# Side-chain swaps in a nanobody against a MarR family regulator

The surface covered by the nanobody was largely helical, mixing aromatic and aliphatic side chains with several acidic ones. It belonged to a MarR family winged helix-turn-helix transcriptional regulator from Eubacteriales.

Target sequence: MDNNLTVSQAYVIDFICMEGKEKDIFQKDLEKEFDLKRSSVSLMLNNMEKSGLIQRVPVAEDARLKKIILTEKAIMLNKSISNAINSIENKLSENITLEEINVFYKVLDKIRNNLE

Starting nanobody sequence: EVQLQESGGGLVQAGGSLRLSCAASGSLRGILLMGWYRQAPGKQREVVAVIFSSGKTLYVDSVKGRFTISRDNAKNTVYLQMNSLKPEDTAVYYCNVRYRFDIFRQEWGKGTLVTVSS

The predicted pose of the binder on its target:
């Protein structure tokens, strides 16, 4: 895996690769998918563009609206990215029992209810 | 926002089998964890089985070896295969999803009744 590729960037590349087959991907789609603030996504996209992972391209219907596409560099990394995501998600569940997960979510539900 | 609809419940004799389905209204790509829960009359809702986006599964001890949770991402559906059913498995079974990038967010299905007669 490229040492400069963050976990968040890997998930973004995976998302664009898969969802971009069906529709154009815009910054707002990443904000929704990853539950991130506009400024955080803007910073991440700037860094990804500087690293040669994405391009932002005007759409034919409205040149001021820019879709996000993967570069050949990012596409060539796609299999390594998919493998890295699978490894991370496997590690997330290591040594966690069903009871621990159940308690974790019960506490999260209580916190959410308290903040509403 | 995913909406969940369970099906496959019904009346079955002890020792029988049922397969529950939970159809999602949208893609499961944003879902970290899907699970089946059940609630018997007068009892609290309890977890039965969960499946991670990685495919890893966990089961409550009382259903290990009898129940299998599985996931079909192409159909946006989660299944619970229930074999060797016992009267104590009688409950309303609920599907639940937890989101990868918003850990406070969840969705519940409306439930499907499973009745196991002796």
């Amino acid at each position: 895996m490229d040492n400069n590729l963050t976990v968040s960037q890997a998930y973004v590349i995976d998302f664009i690769c898969m969802e971009g087959k069906e529709k154009d991907i815009f910054q707002k789609d990443l904000e929704k998918e990853f539950d991130l603030k506009r400024s955080s996504v803007s910073l991440m996209l700037n860094n990804m563009e500087k690293s040669g992972l994405i391009q932002r391209v005007p759409v034919a219907e409205d040149a001021r609206l820019k879709k996000i596409i993967l570069t050949e560099k990012a596409i060539m990394l796609n299999k390594s990215i998919s493998n890295a995501i699978n490894s991370i998600e496997n590690k997330l569940s290591e040594n966690i029992t069903l009871e621990e997960i159940n308690v974790f979510y019960k506490v999260l539900d209580k916190i959410r209810n308290n903040l509403e | 926002e995913v909406q969940l609809q369970e099906s496959g419940g019904g009346l079955v004799q002890a020792g029988g089998s049922l397969r529950l389905s939970c159809a999602a209204s949208g893609s499961l790509r944003g879902i970290l964890l899907m699970g089946w829960y059940r609630q018997a009359p007068g009892k609290q809702r309890e977890v039965v089985a969960v499946i991670f986006s990685s495919g890893k599964t966990l089961y409550v001890d009382s259903v290990k070896g009898r129940f299998t949770i599985s996931r079909d991402n192409a159909k946006n559906t989660v299944y619970l295969q229930m074999n060797s059913l016992k009267p104590e498995d009688t409950a309303v079974y609920y599907c639940n999803v937890r989101y990868r990038f918003d850990i406070f967010r969840q969705e519940w299905g409306k439930g499907t009744l499973v009745t196991v007669s002796s």

All structures and effects were derived by computation, and none was measured experimentally. Residues were numbered sequentially along each chain, not by an antibody scheme. Each mutant was built on and compared with the working design, the best obtained up to that point.

## p.Leu58Gln

With p.Leu58Gln present, the binder's hold was predicted to loosen. In CDR2, Leu58 had rested against target Thr97 and Leu98, whereas the mutant could not be placed reliably. A polar amide probably suited this hydrophobic contact less well.

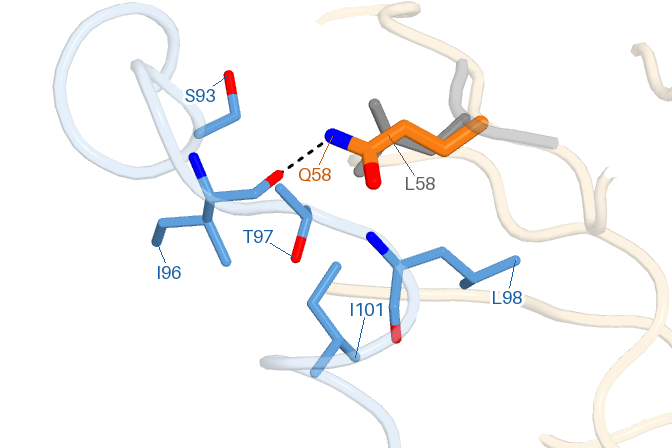
The p.Leu58Gln swap, with the old side chain gray, the new one orange, and target residues, including Thr97 and Leu98, blue. Dashes in these pictures mark polar contacts in a single prediction; only those that persist from model to model count as bonds in the text.

## p.Tyr59Phe/p.Arg105Asn

The pair p.Tyr59Phe/p.Arg105Asn weakened the modelled association. Before and after, binder positions 59 (CDR2) and 105 (CDR3) only grazed target Leu98 and Arg112, respectively, while binder Arg29 gained contact with target Phe15. These contacts did not explain the decline.

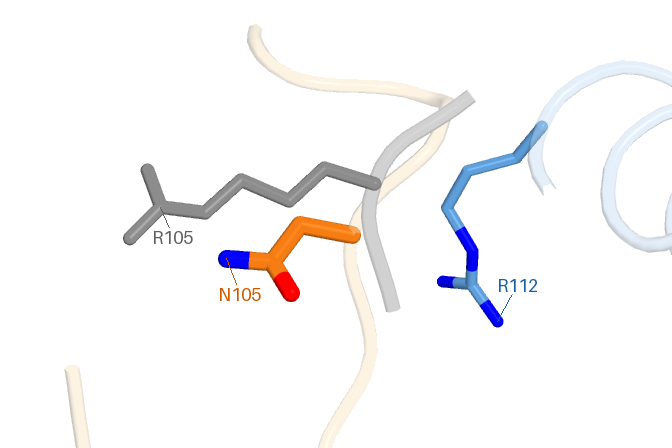
The p.Arg105Asn swap beside target Arg112.

## p.Lys56Pro

Introduced into CDR2, p.Lys56Pro was a predicted setback for binding. Lys56 had lain against target Ser93, and no dependable arrangement emerged for the mutant complex. Proline, which restricts the backbone and lacks an amide hydrogen, may have distorted the loop.

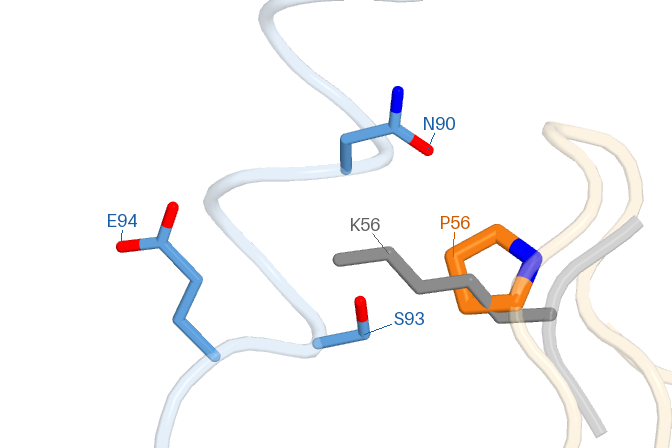
The p.Lys56Pro swap with target Asn90, Ser93 and Glu94.

## p.Ile103Pro

The swap p.Ile103Pro was expected to be detrimental to binding. In CDR3, Ile103 had packed against target Leu108, but proline only brushed that residue and target Tyr105. Binder Ser54 also lost contact with target Asn90. Poorer hydrophobic packing was a plausible cause.

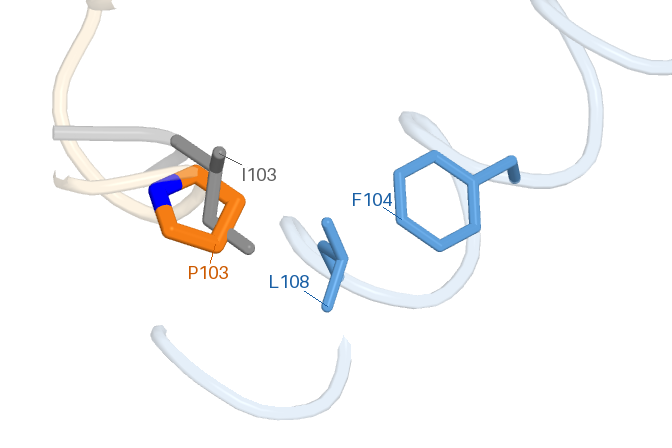
The p.Ile103Pro swap with target Phe104 and Leu108.

## p.Arg98Trp/p.Arg100Lys

With p.Arg98Trp/p.Arg100Lys in CDR3, the predicted hold stayed about the same. Trp98 gave up arginine's salt bridge to target Asp109 but covered target Ile101 and Phe104 as well as Tyr105. Lys100 preserved the bridge to target Glu89 while losing target Tyr11. The binder shifted, forming hydrogen bonds to target Glu33 and Asp35. Gains apparently offset losses, and the pair was not retained.

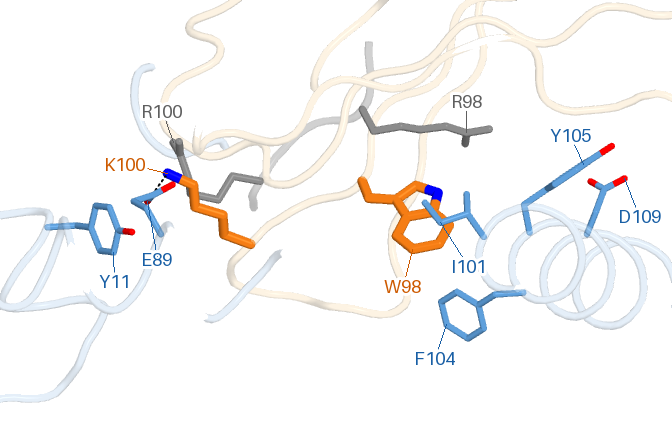
The p.Arg98Trp/p.Arg100Lys swaps with target Tyr11, Glu89, Tyr105 and Asp109.

## p.Phe52Trp

Relative to the working design, p.Phe52Trp strengthened the computed association. This CDR2 position kept its contacts with target Ser93 and Ile101 and now reached target Ile96, suggesting that the larger indole engaged the site more fully. The swap was carried forward.

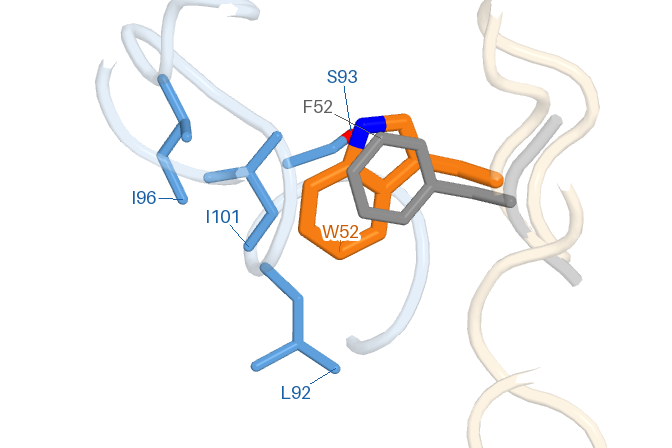
The p.Phe52Trp swap with target Ser93, Ile96 and Ile101.

## p.Leu33His/p.Ser53Tyr

Together, p.Leu33His/p.Ser53Tyr were a large setback for predicted binding. In CDR1, His33 kept leucine's contact with target Tyr105 and added a hydrogen bond. In CDR2, Tyr53 lay against target Glu89 without serine's hydrogen bond. Either burying a polar imidazole or losing that bond could have been costly.

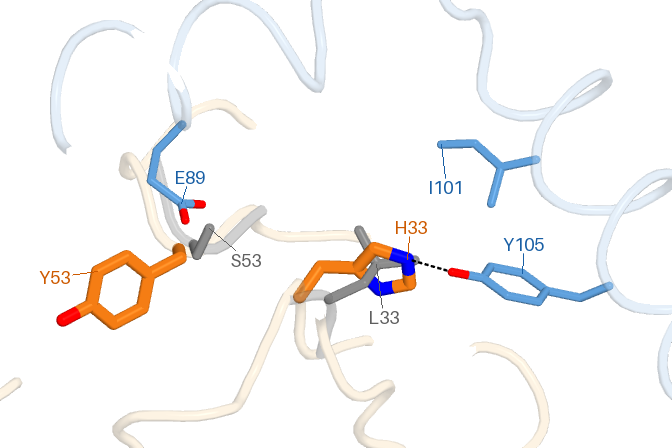
The p.Leu33His/p.Ser53Tyr swaps with target Glu89, Ile101 and Tyr105.

## p.Leu33Pro/p.Gln106Ser

The pair p.Leu33Pro/p.Gln106Ser was expected to be highly detrimental to binding. Binder Pro33 scarcely reached target Tyr105, and Ser106 in CDR3 lost glutamine's hydrogen bond to target Asp109. Binder Trp52 also parted from target Ile96. Both new side chains may have been too short, although their effects were not separated.

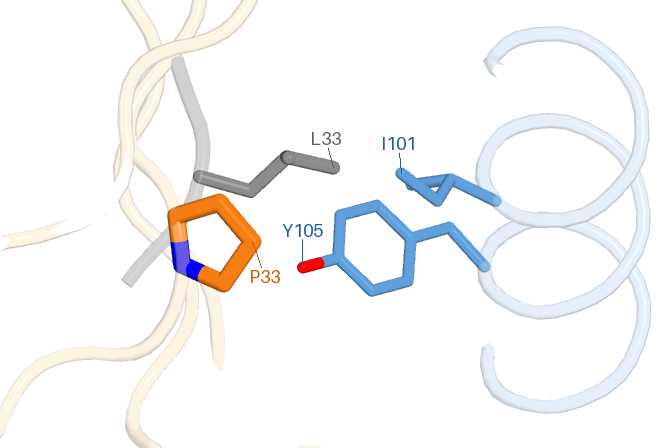
The p.Leu33Pro swap with target Ile101 and Tyr105.

## p.Leu32Met

With p.Leu32Met in CDR1, the modelled hold loosened. Leu32 had lightly touched target Glu89, Leu92 and Tyr105, of which methionine grazed only the last. Binder Arg98 also came close to target Arg112, so repulsion between positive charges may have contributed.

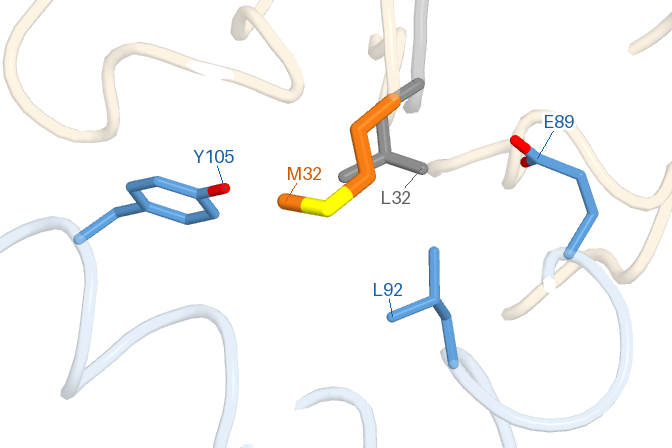
The p.Leu32Met swap with target Glu89, Leu92 and Tyr105.

## p.Ser53Arg

The swap p.Ser53Arg left the predicted association essentially unaltered. Arginine replaced serine's hydrogen bond to target Glu89 with a packing contact and formed a salt bridge to target Asp14. The exchange appeared even, and the working design was kept.

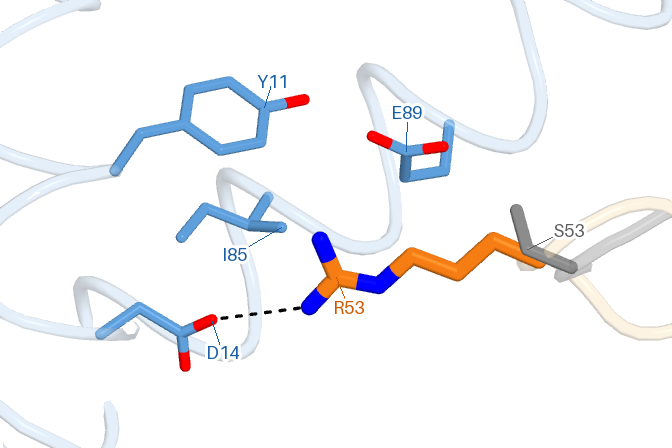
The p.Ser53Arg swap with target Asp14 and Glu89.

## p.Asp102Ser

Introduced into CDR3, p.Asp102Ser was a predicted improvement for binding. Asp102 had placed its negative charge beside target Asp35. Serine maintained the contact and formed a hydrogen bond, probably turning repulsion into attraction. The swap joined Trp52 in the working design.

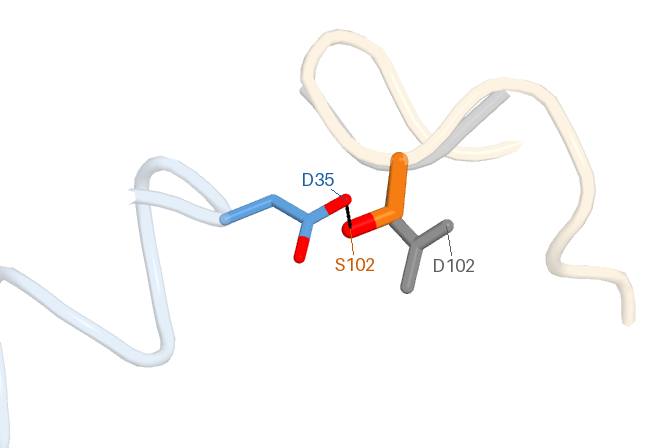
The p.Asp102Ser swap beside target Asp35.

## p.Arg29Trp/p.Ser53Arg

The pair p.Arg29Trp/p.Ser53Arg was expected to benefit binding. In CDR1, Arg29 had touched target Met18 and formed a salt bridge to target Glu19. Tryptophan instead spread across target Tyr11, Asp14, Phe15, Met18, Glu33 and Phe34, hydrogen-bonding to Asp14. Binder Arg53 replaced serine's hydrogen bond to target Glu89 with a salt bridge.

Because p.Ser53Arg alone had been neutral earlier, covering this aromatic-rich patch seemed the likelier source of the gain, though Trp29 was never tested alone. Both swaps were carried forward.

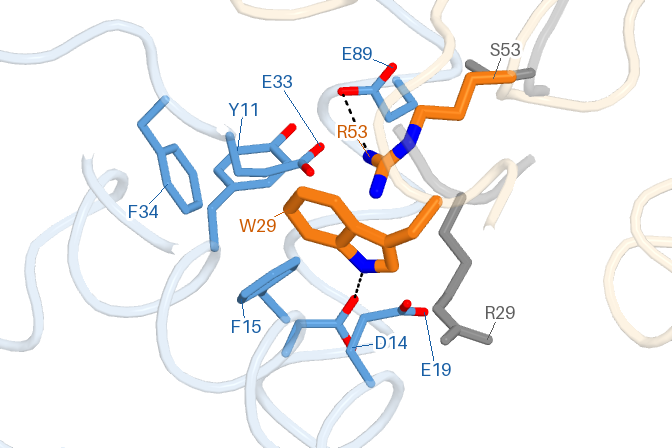
The p.Arg29Trp/p.Ser53Arg swaps with target Tyr11, Asp14, Phe15, Phe34 and Glu89.

## p.Ser27Thr

With p.Ser27Thr in CDR1, the hold was predicted to remain similar. Threonine preserved serine's hydrogen bond to target Glu19 and added packing against it. The extra methyl group apparently mattered little and was not retained.

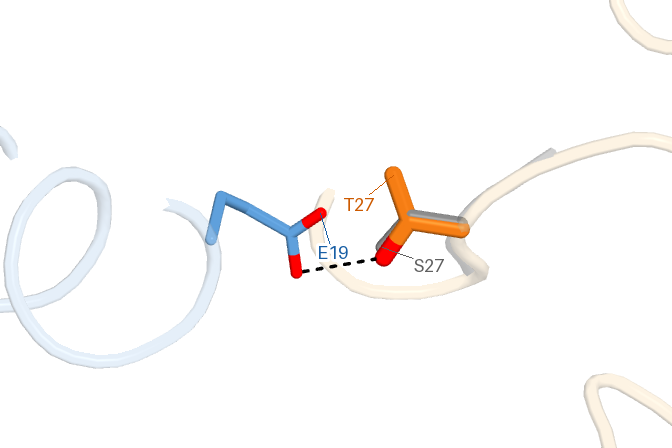
The p.Ser27Thr swap beside target Glu19.

## p.Arg98Val

Relative to the working design, p.Arg98Val did not appreciably alter the computed association. Valine met target Phe104, giving up arginine's contact with target Tyr105 and bridge to Asp109. New binder framework contacts with target Asn102, Tyr105 and Lys106 may have compensated for these and other losses. The working design kept Arg98.

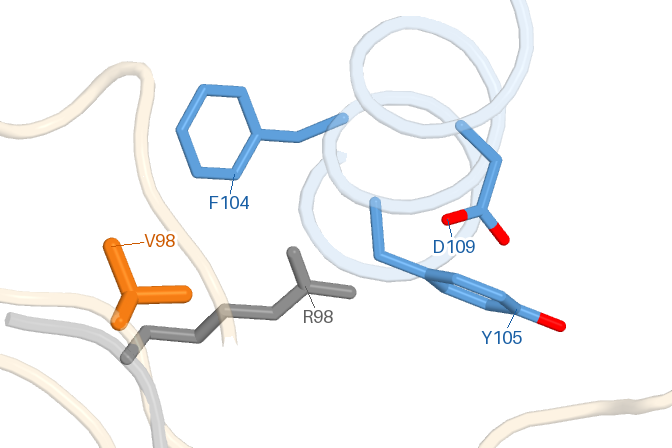
The p.Arg98Val swap with target Phe104, Tyr105 and Asp109.

## p.Ser54Lys/p.Phe101Lys

In this binder, p.Ser54Lys/p.Phe101Lys was a major setback for modelled binding. In CDR2, Lys54 still touched target Glu89 but lost target Asn90 and the hydrogen bond to Ser93. In CDR3, Lys101 met target Phe34 and Asp35, where phenylalanine had met Tyr11 and Phe34. Lost aromatic packing and lost hydrogen bonding could both have mattered.

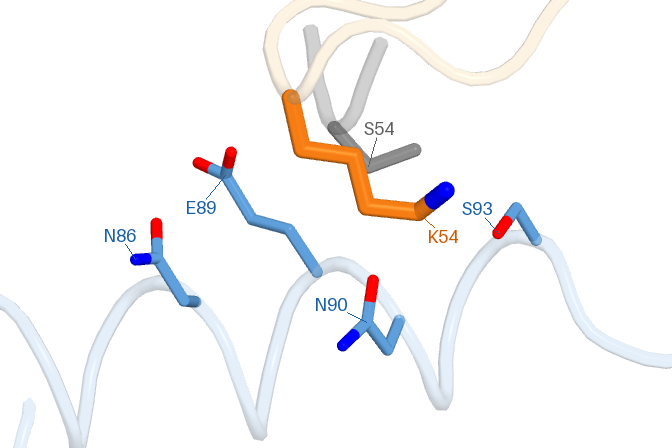
The p.Ser54Lys swap with target Glu89, Asn90 and Ser93.

## p.Arg53Leu/p.Arg100Ile

The pair p.Arg53Leu/p.Arg100Ile was predicted to be strongly detrimental to binding. Binder Leu53 still touched target Glu89, and binder Ile100 lay against target Tyr11 and Leu92. However, the salt bridges to Glu89 and the hydrogen bond to Tyr11 disappeared. Covering a carboxylate while removing its charge partners was probably unfavorable.

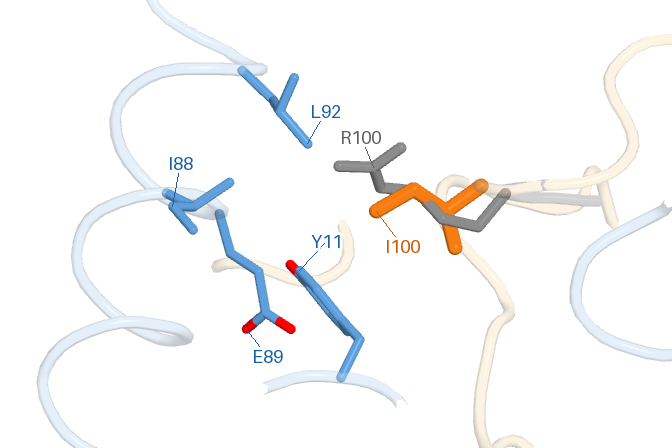
The p.Arg100Ile swap with target Tyr11, Glu89 and Leu92.

## p.Trp52Gln

With p.Trp52Gln present, the computed hold was about the same. Glutamine exchanged packing against target Ser93, Ile96 and Ile101 for hydrogen bonds to target Asn90, Ser93 and the Glu89 backbone. Binder Arg53 moved its salt bridge from target Glu89 to Asp14. Polar contacts thus seemed able to substitute for the indole, although the working design kept Trp52.

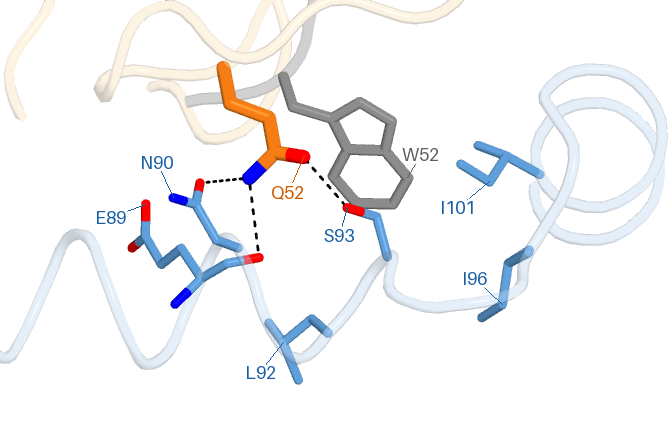
The p.Trp52Gln swap with target Glu89, Asn90, Ser93 and Ile96.

## p.Arg53Gly/p.Phe101Trp

The pair p.Arg53Gly/p.Phe101Trp weakened the predicted association. Binder Gly53 made no persistent contact, forfeiting the bridge to target Glu89, and binder Ser54 and Lys56 lost interactions with target Ser93. Binder Trp101 kept target Tyr11 and Phe34 and added Glu33, which apparently did not make up for the losses.

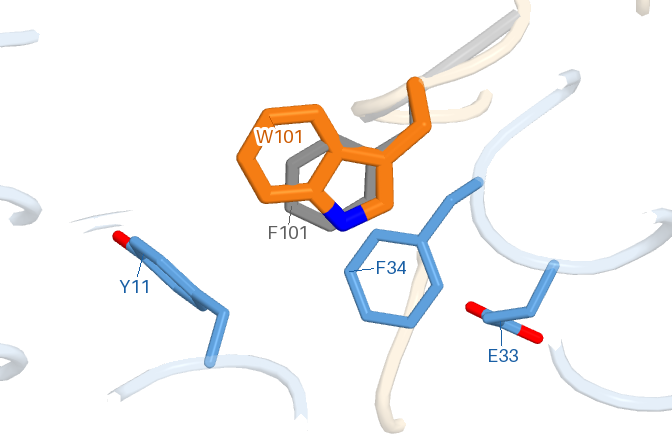
The p.Phe101Trp swap with target Tyr11, Glu33 and Phe34.

## p.Gly30Arg

Introduced into CDR1, p.Gly30Arg was a large predicted setback for binding. Glycine had only skimmed target Glu33. Arginine formed a salt bridge to it but also approached target Lys32, while binder Ser54 and Arg100 lost hydrogen bonds to target Ser93 and Tyr11, respectively. Repulsion or added bulk may have outweighed the new bridge.

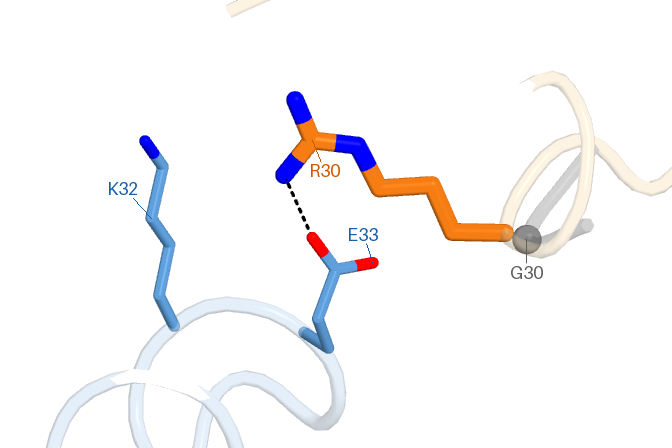
The p.Gly30Arg swap with target Lys32 and Glu33.

## p.Arg29Trp/p.Phe52Trp/p.Ser53Arg/p.Asp102Ser in combination

The best design overall carried these four swaps. It had a confidently modelled interface and was predicted to bind far better than the starting nanobody.

Final sequence: EVQLQESGGGLVQAGGSLRLSCAASGSLWGILLMGWYRQAPGKQREVVAVIWRSGKTLYVDSVKGRFTISRDNAKNTVYLQMNSLKPEDTAVYYCNVRYRFSIFRQEWGKGTLVTVSS

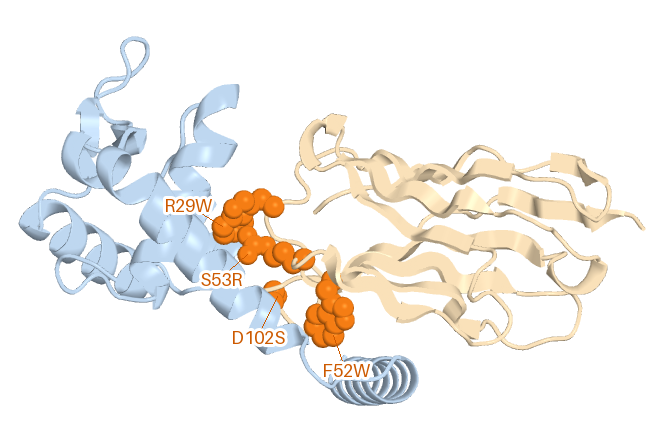
The whole final complex, with the target pale blue, the binder pale orange, and side chains differing from the start as orange spheres.

The predictions favored aromatic residues at binder positions 29 and 101, against the patch around target Tyr11 and Phe34. They also favored aliphatic residues at binder positions 33, 58 and 103, facing target Tyr105, Leu98 and Leu108, respectively. Target Glu89 appeared to need a positive partner from binder position 53 or 100, and target Asp35 was better matched by a small neutral hydrogen-bond donor at binder position 102. The evidence for binder positions 29, 33, 100 and 101 came only from paired swaps. Binder position 52 accepted either a broad indole or a hydrogen-bonding amide, and positions 27 and 98 tolerated the changes tried.

In the binder, the predictions favored avoiding proline at the contact positions tested, methionine at 32, arginine in place of Gly30, and charges set beside like charges on the target.